User: A phenylalanine sits on a helix in the site this nanobody faces, on an EthD domain-containing protein from Agaricomycetes.

Target: MAIRVTLLLKRKPGMTRAQFNEYWGTHHARIFTGLKAVRANLVRYNQFHILPEESNCLANVGWRAAPYDGAADFFVEKLEDLLSLFGGEEYQKAAVPDEVQFLDRGSVEVLVGRDQVKYSKETP

Starting nanobody: QVQLVESGGGMVQPGGSLRLSCAASGFTISDSWVSWVRRAPGKGPEWVSSIIGRGGLILYADSVKGRFTISRDNAKNTLYLQMNSLKPEDTALYYCAKPYIFYDPEDWDWGQGTQVTVSS

Structure prediction before any mutation:
Amino acid sequence: MAIRVTLLLKRKPGMTRAQFNEYWGTHHARIFTGLKAVRANLVRYNQFHILPEESNCLANVGWRAAPYDGAADFFVEKLEDLLSLFGGEEYQKAAVPDEVQFLDRGSVEVLVGRDQVKYSKETP
Amino acid sequence: QVQLVESGGGMVQPGGSLRLSCAASGFTISDSWVSWVRRAPGKGPEWVSSIIGRGGLILYADSVKGRFTISRDNAKNTLYLQMNSLKPEDTALYYCAKPYIFYDPEDWDWGQGTQVTVSS
């Protein structure tokens, strides 16, 4: 039912992947999830941290690995909720200045869709 | 090519009203994210208000809520800002803009601005 909007991310030039993952996963995540607009508009927020060693393993056997460092997933009831968050003053004043510390903002690409779970195996 | 042309600025006393207009060409306002941004003397840009997309989602900065009203006339491809209860701190050069959320503001599409001066 929720719409998933995925932003495909590349790290700021000059950062290592370890620096990007730490900053994005801890510092930025705290800032972003602390915003009232996030709690008002998002159903869920996930960070997908790309694993470079595992990505290289697949590339070595002929898979085409996409050139990103991560993906941010925003789950919303309607697209207008996401636009309220990103267009709002709180995101602009608090999140955008922090994004410039770790993110190549000019390379962000977007996917919009819905998850359809076709199989799930519960772990013990 | 995107063009934005503001008009309607002027001098008013505190408590007064002004209506700003922004004539747009090169894109359709009704489908777009369009904003008002102001620059007070000696200060950086301050976002004022946006109207976004076909649904007409409207957002305001806290400093102007209840006093300013953004609107658009889709037939004229024109954005408006009705400013009521004006205060001296509203004195600024007011720009119409078409933001691109993941681009630096210098790369957005900007009008040339219209001056609003609020003084006794």

How do they meet?

Reply: That residue, target F86, lies against binder W33 in CDR1 and I101 in CDR3. Binder F102 touches target L7, R105 and V108, while L57 in CDR2 rests on the target helix at E80, L83 and S84. Numbering is sequential along each chain. All structures and effects of edits here are computed, not measured. Each mutant is compared with the parent sequence, the best design up to that point.

User: True or false: G55F would cost the nanobody some binding.

Reply: False; it is predicted to gain binding. The CDR2 glycine has no steady target contact, whereas phenylalanine lies against target L79, E80 and L83. Having a side chain that reaches this helix probably helps, although binder W33 loses its contact with target F86. G55F is carried forward.

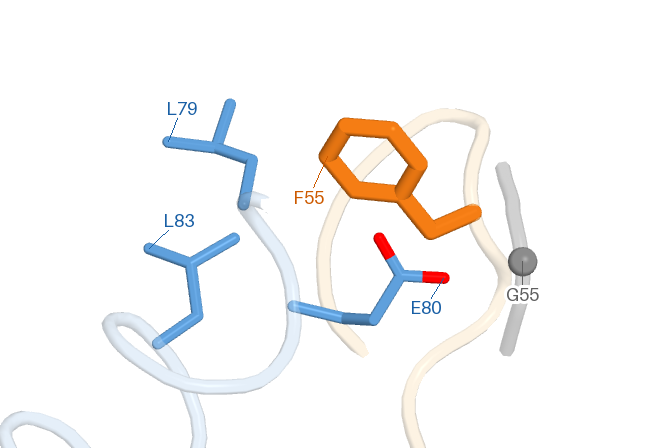
G55F beside target L79, E80 and L83, with the old side chain grey, the new one orange and target residues blue. Throughout, dashed lines are the polar contacts of just the one model drawn; some don't hold up in repeat predictions, and the text doesn't count them.

User: Does I101T reduce binding to the target?

Reply: Yes, predicted binding falls sharply. Binder I101 makes a backbone hydrogen bond with target R105, and with threonine the nanobody cannot be placed reliably. Threonine has the same backbone, so its smaller, more polar side chain is the likely cause.

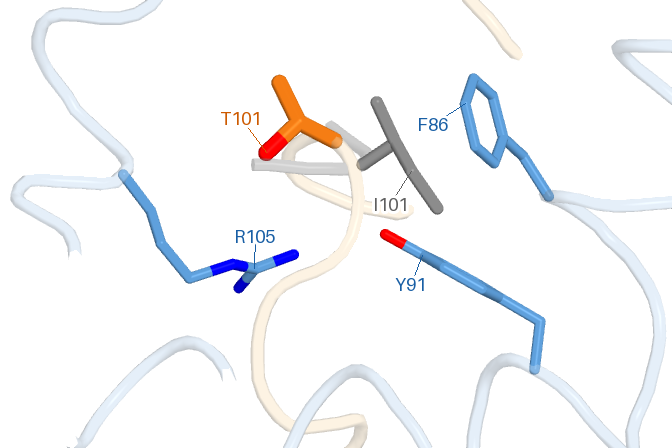
I101T with target F86, Y91 and R105.

User: Is the F102N mutant a stronger binder than the parent sequence?

Reply: No, it is modelled as far weaker. The parent's ring nestles against target L7, F86, R105 and V108, while asparagine only grazes R105, G106 and V108. A small amide probably cannot fill this largely hydrophobic pocket.

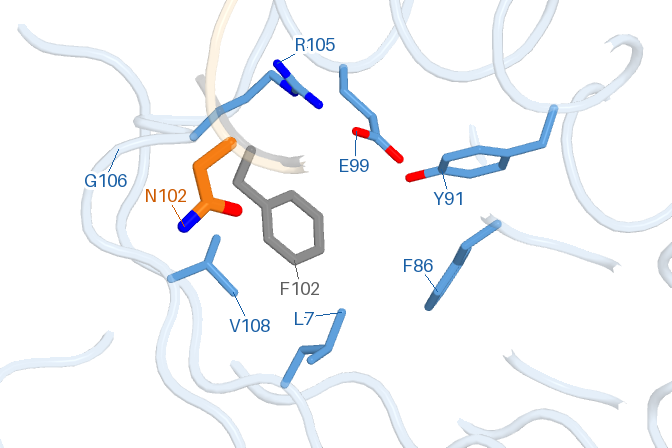
F102N among target L7, F86, R105, G106 and V108.

User: Is the I52W mutant a stronger or weaker binder than the parent sequence?

Reply: Much weaker, by prediction. Isoleucine in CDR2 just brushes target L83, and tryptophan makes fuller contact with it. That does not explain the loss, though the bulky ring may be hard to accommodate.

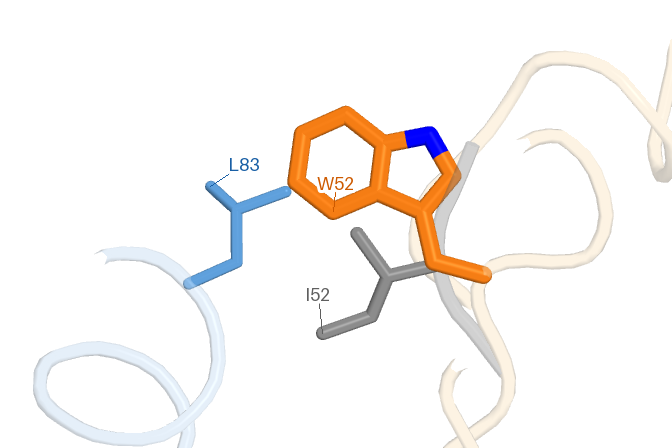
I52W next to target L83.

User: Comment on whether F102R favours or disfavours binding.

Reply: It strongly disfavours predicted binding. Arginine leans on target G106 and hydrogen-bonds to its backbone, but gives up the ring's contacts with L7, F86, R105 and V108. Binder D62 also no longer sits near the like-charged target E89. Neither change appears to repay the lost hydrophobic packing.

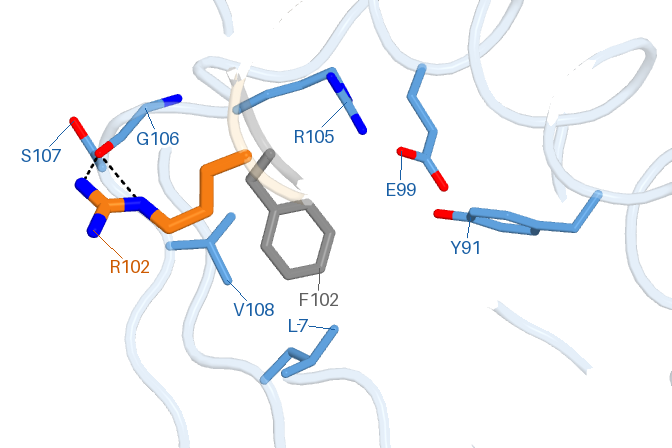
F102R with target L7, R105, G106 and V108.

User: True or false: I52Q, F55L and F102W together would cost some binding.

Reply: True, binding is predicted to drop. Binder Q52 only skims target L83 and G87, and binder L55 keeps target L79 but loses E80 and L83. Tryptophan at 102 retains the phenylalanine's partners. The thinner CDR2 contact may matter, but no edit can be blamed alone, and the parent sequence stays.

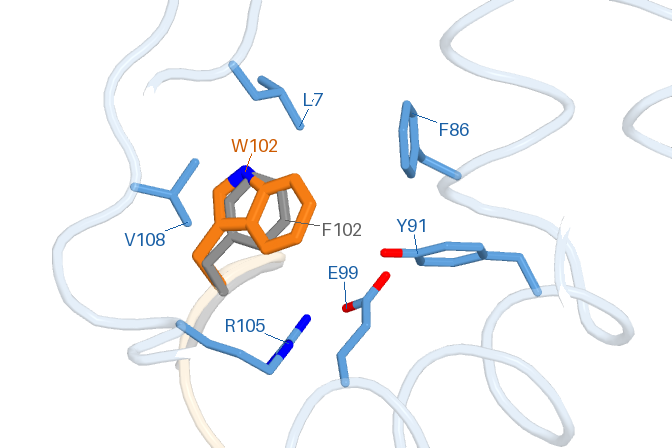
F102W among target L7, F86, R105 and V108.

User: Does Y103Q reduce binding to the target?

Reply: No, it increases predicted binding. The CDR3 tyrosine lightly touches target R105 and G106, and glutamine only brushes R105, so the contacts offer no clear reason. Y103Q joins G55F in the parent sequence.

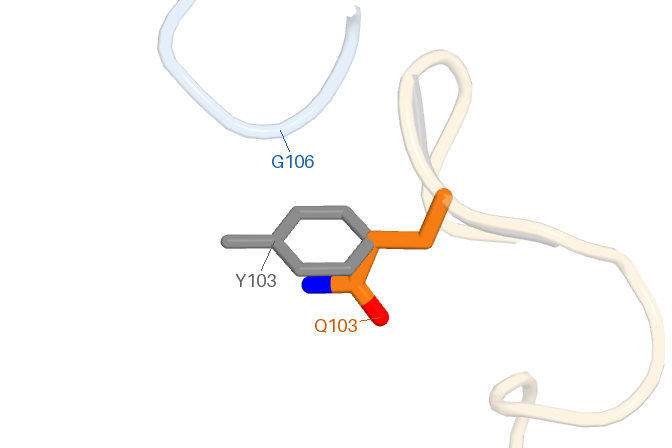
Y103Q near target G106.

User: Is the F102S mutant a stronger binder than the parent sequence?

Reply: No, it is expected to be far weaker. No dependable arrangement of the complex emerges. Like asparagine and arginine, serine presumably cannot replace the broad nonpolar face that phenylalanine offers target L7, F86, R105 and V108.

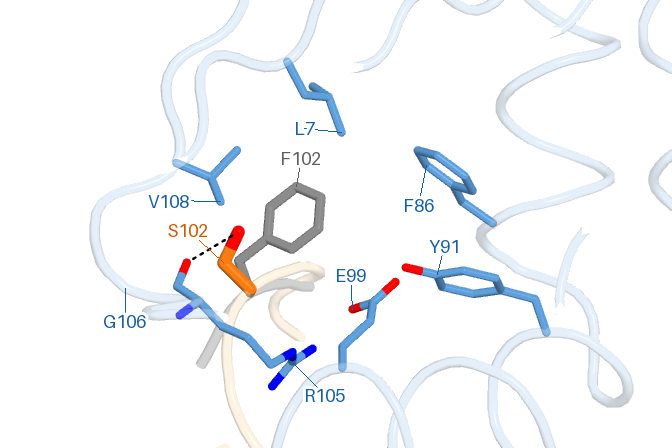
F102S with target L7, F86, R105 and V108.

User: Is the mutant with F55L, I101F and Q103G stronger or weaker than the parent sequence?

Reply: Far weaker, as modelled. Binder L55 touches target E80 but loses L79 and L83. Binder F101 keeps the backbone bond to target R105 and adds contact with L83 and F86, while glycine at 103 still grazes R105. Elsewhere, binder D62 loses a backbone hydrogen bond with target E89. The added packing does not rescue this combination, whose individual effects cannot be separated.

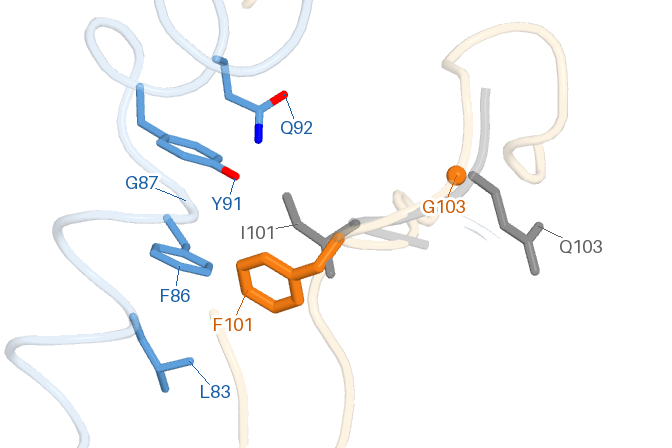
I101F and Q103G with target L83, F86, G87, Y91 and Q92.

User: Comment on whether W33S favours or disfavours binding.

Reply: It disfavours computed binding. In the current parent, the tryptophan covers target F86 and G87, whereas serine makes no lasting contact. Glycine leaves the target backbone accessible, which probably suits a flat ring. Binder I101 gains contact with target F86, apparently without making up the difference.

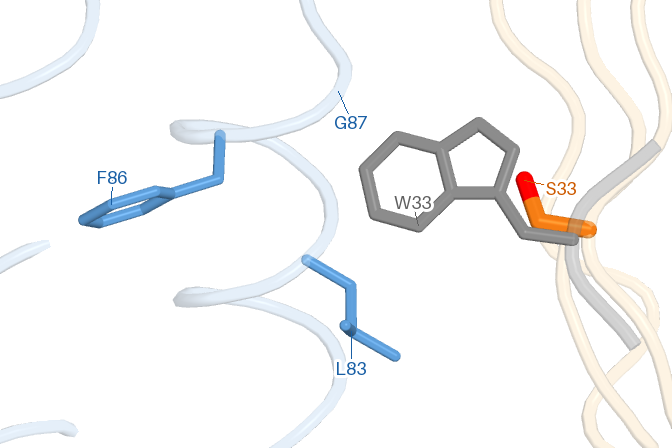
W33S beside target L83, F86 and G87.

User: True or false: combining L57V, P99G and F102W would cost some binding.

Reply: False; a large gain is predicted. Binder V57 keeps target L83 and S84 and adds E80. Binder W102 keeps target L7, F86, R105 and V108 and also reaches E99. Binder position 99 has no steady contact either way, though glycine may let CDR3 settle differently.

Elsewhere, binder I52, L59 and I101 gain contact with target L83, G88 and Y91 respectively, while binder F55 leaves L83. This suggests a small reseating of the interface. F102W also appears in an earlier losing combination, and no edit here earns the credit alone. All three are carried forward.

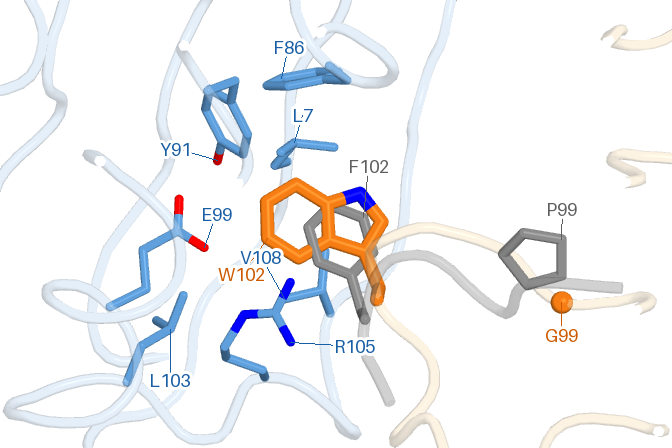
F102W and P99G with target L7, F86, E99, R105 and V108.

User: Does L59F reduce binding to the target?

Reply: Yes, it greatly reduces modelled binding. The CDR2 leucine rests on target S84, G87 and G88, and phenylalanine keeps these and adds L83. The contacts leave the loss unexplained, but as with I52W, extra bulk may disturb the fit.

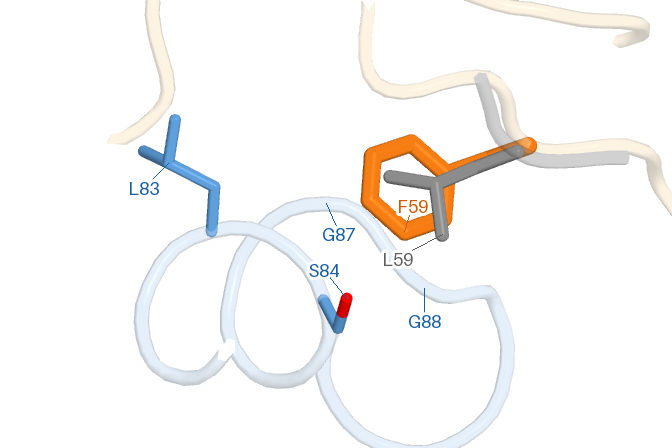
L59F beside target L83, S84, G87 and G88.

User: Is the F55N mutant a stronger binder than the parent sequence?

Reply: No, it is predicted to be about equivalent. Phenylalanine now lies against target L79 and E80. Asparagine loses L79 but stays against E80 and hydrogen-bonds to it, plausibly an even trade. The parent keeps F55.

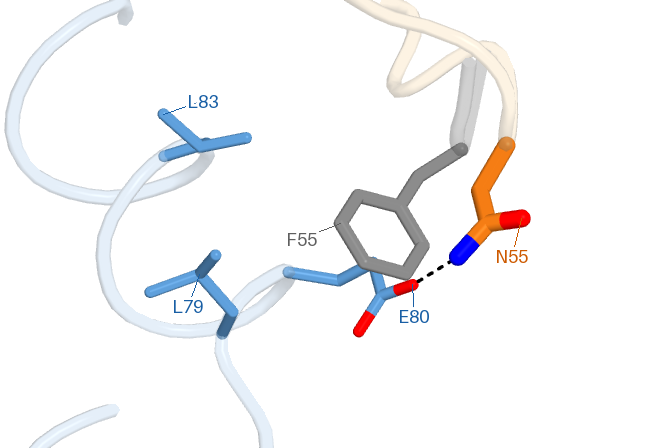
F55N with target L79, E80 and L83.

User: Is the mutant with I52T, V57T and I101K stronger or weaker than the parent sequence?

Reply: Far weaker, by prediction. In the parent, binder I52 meets target L83, binder V57 meets target E80, L83 and S84, and binder I101 meets target Y91 and V96 besides its backbone bond to R105. The mutant's placement is too uncertain to assign contacts. All three edits make hydrophobic positions polar or charged, a likely cause, though their shares are unknown.

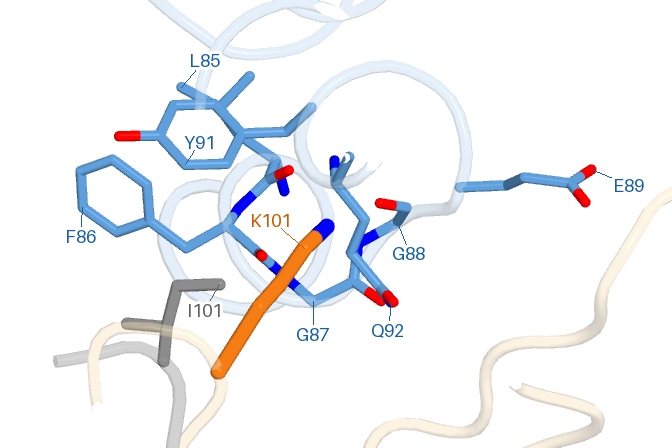
I101K, laid onto the parent's pose, with target F86, E89, Y91 and Q92.

User: Comment on whether F55K favours or disfavours binding.

Reply: It does neither; predicted binding is about level. Lysine gives up the ring's contact with target L79 but lies along E80 and forms a salt bridge with it. As with asparagine, a polar interaction seems able to stand in for the lost packing. F55 stays.

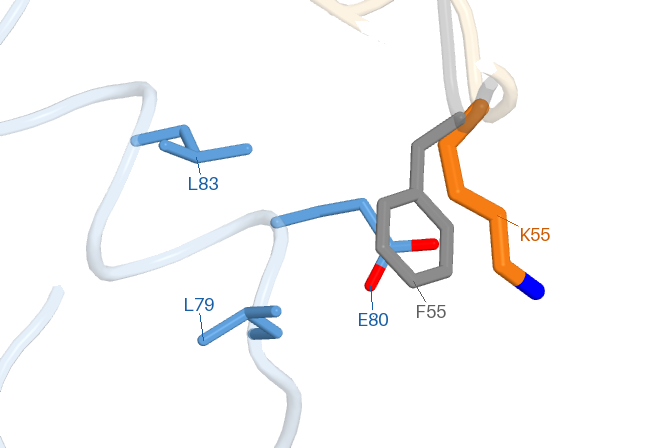
F55K with target L79, E80 and L83.

User: Which design comes out best overall?

Reply: The one carrying G55F, L57V, P99G, F102W and Y103Q. It is predicted to bind far better than the start, with a confidently modelled interface.

Its sequence: QVQLVESGGGMVQPGGSLRLSCAASGFTISDSWVSWVRRAPGKGPEWVSSIIGRFGVILYADSVKGRFTISRDNAKNTLYLQMNSLKPEDTALYYCAKGYIWQDPEDWDWGQGTQVTVSS

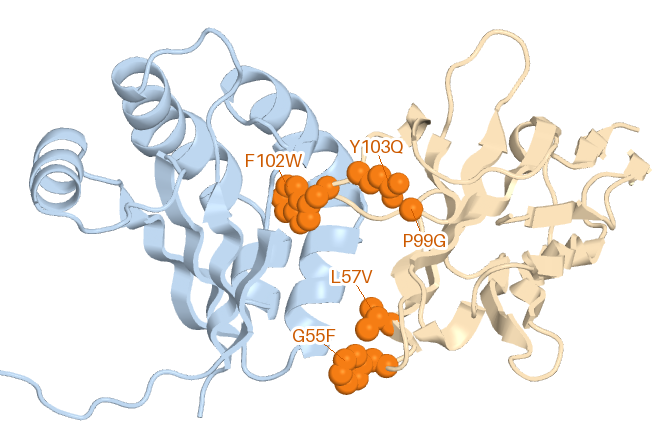
The whole final complex, with the target pale blue, the binder pale orange and side chains that differ from the start as orange spheres.

User: What does this target want from a binder?

Reply: The predictions favour a large aromatic at binder position 102, against target L7, F86, R105 and V108. They also favour isoleucine at 101, by target Y91 and V96, and tryptophan at 33, over target F86 and G87.

Along target E80 to G88, the best design uses moderate aliphatic side chains: binder I52, V57 and L59. Binder position 55 is more permissive, with phenylalanine ahead of glycine, and asparagine or lysine doing about as well by engaging target E80. Glutamine is preferred to tyrosine at binder 103, while V57, G99 and W102 are supported only as a set.

The predictions argue against small polar or positively charged side chains at binder 102, threonine at 101, serine at 33, and bulky rings at 52 or 59, even where those rings touch more of the target.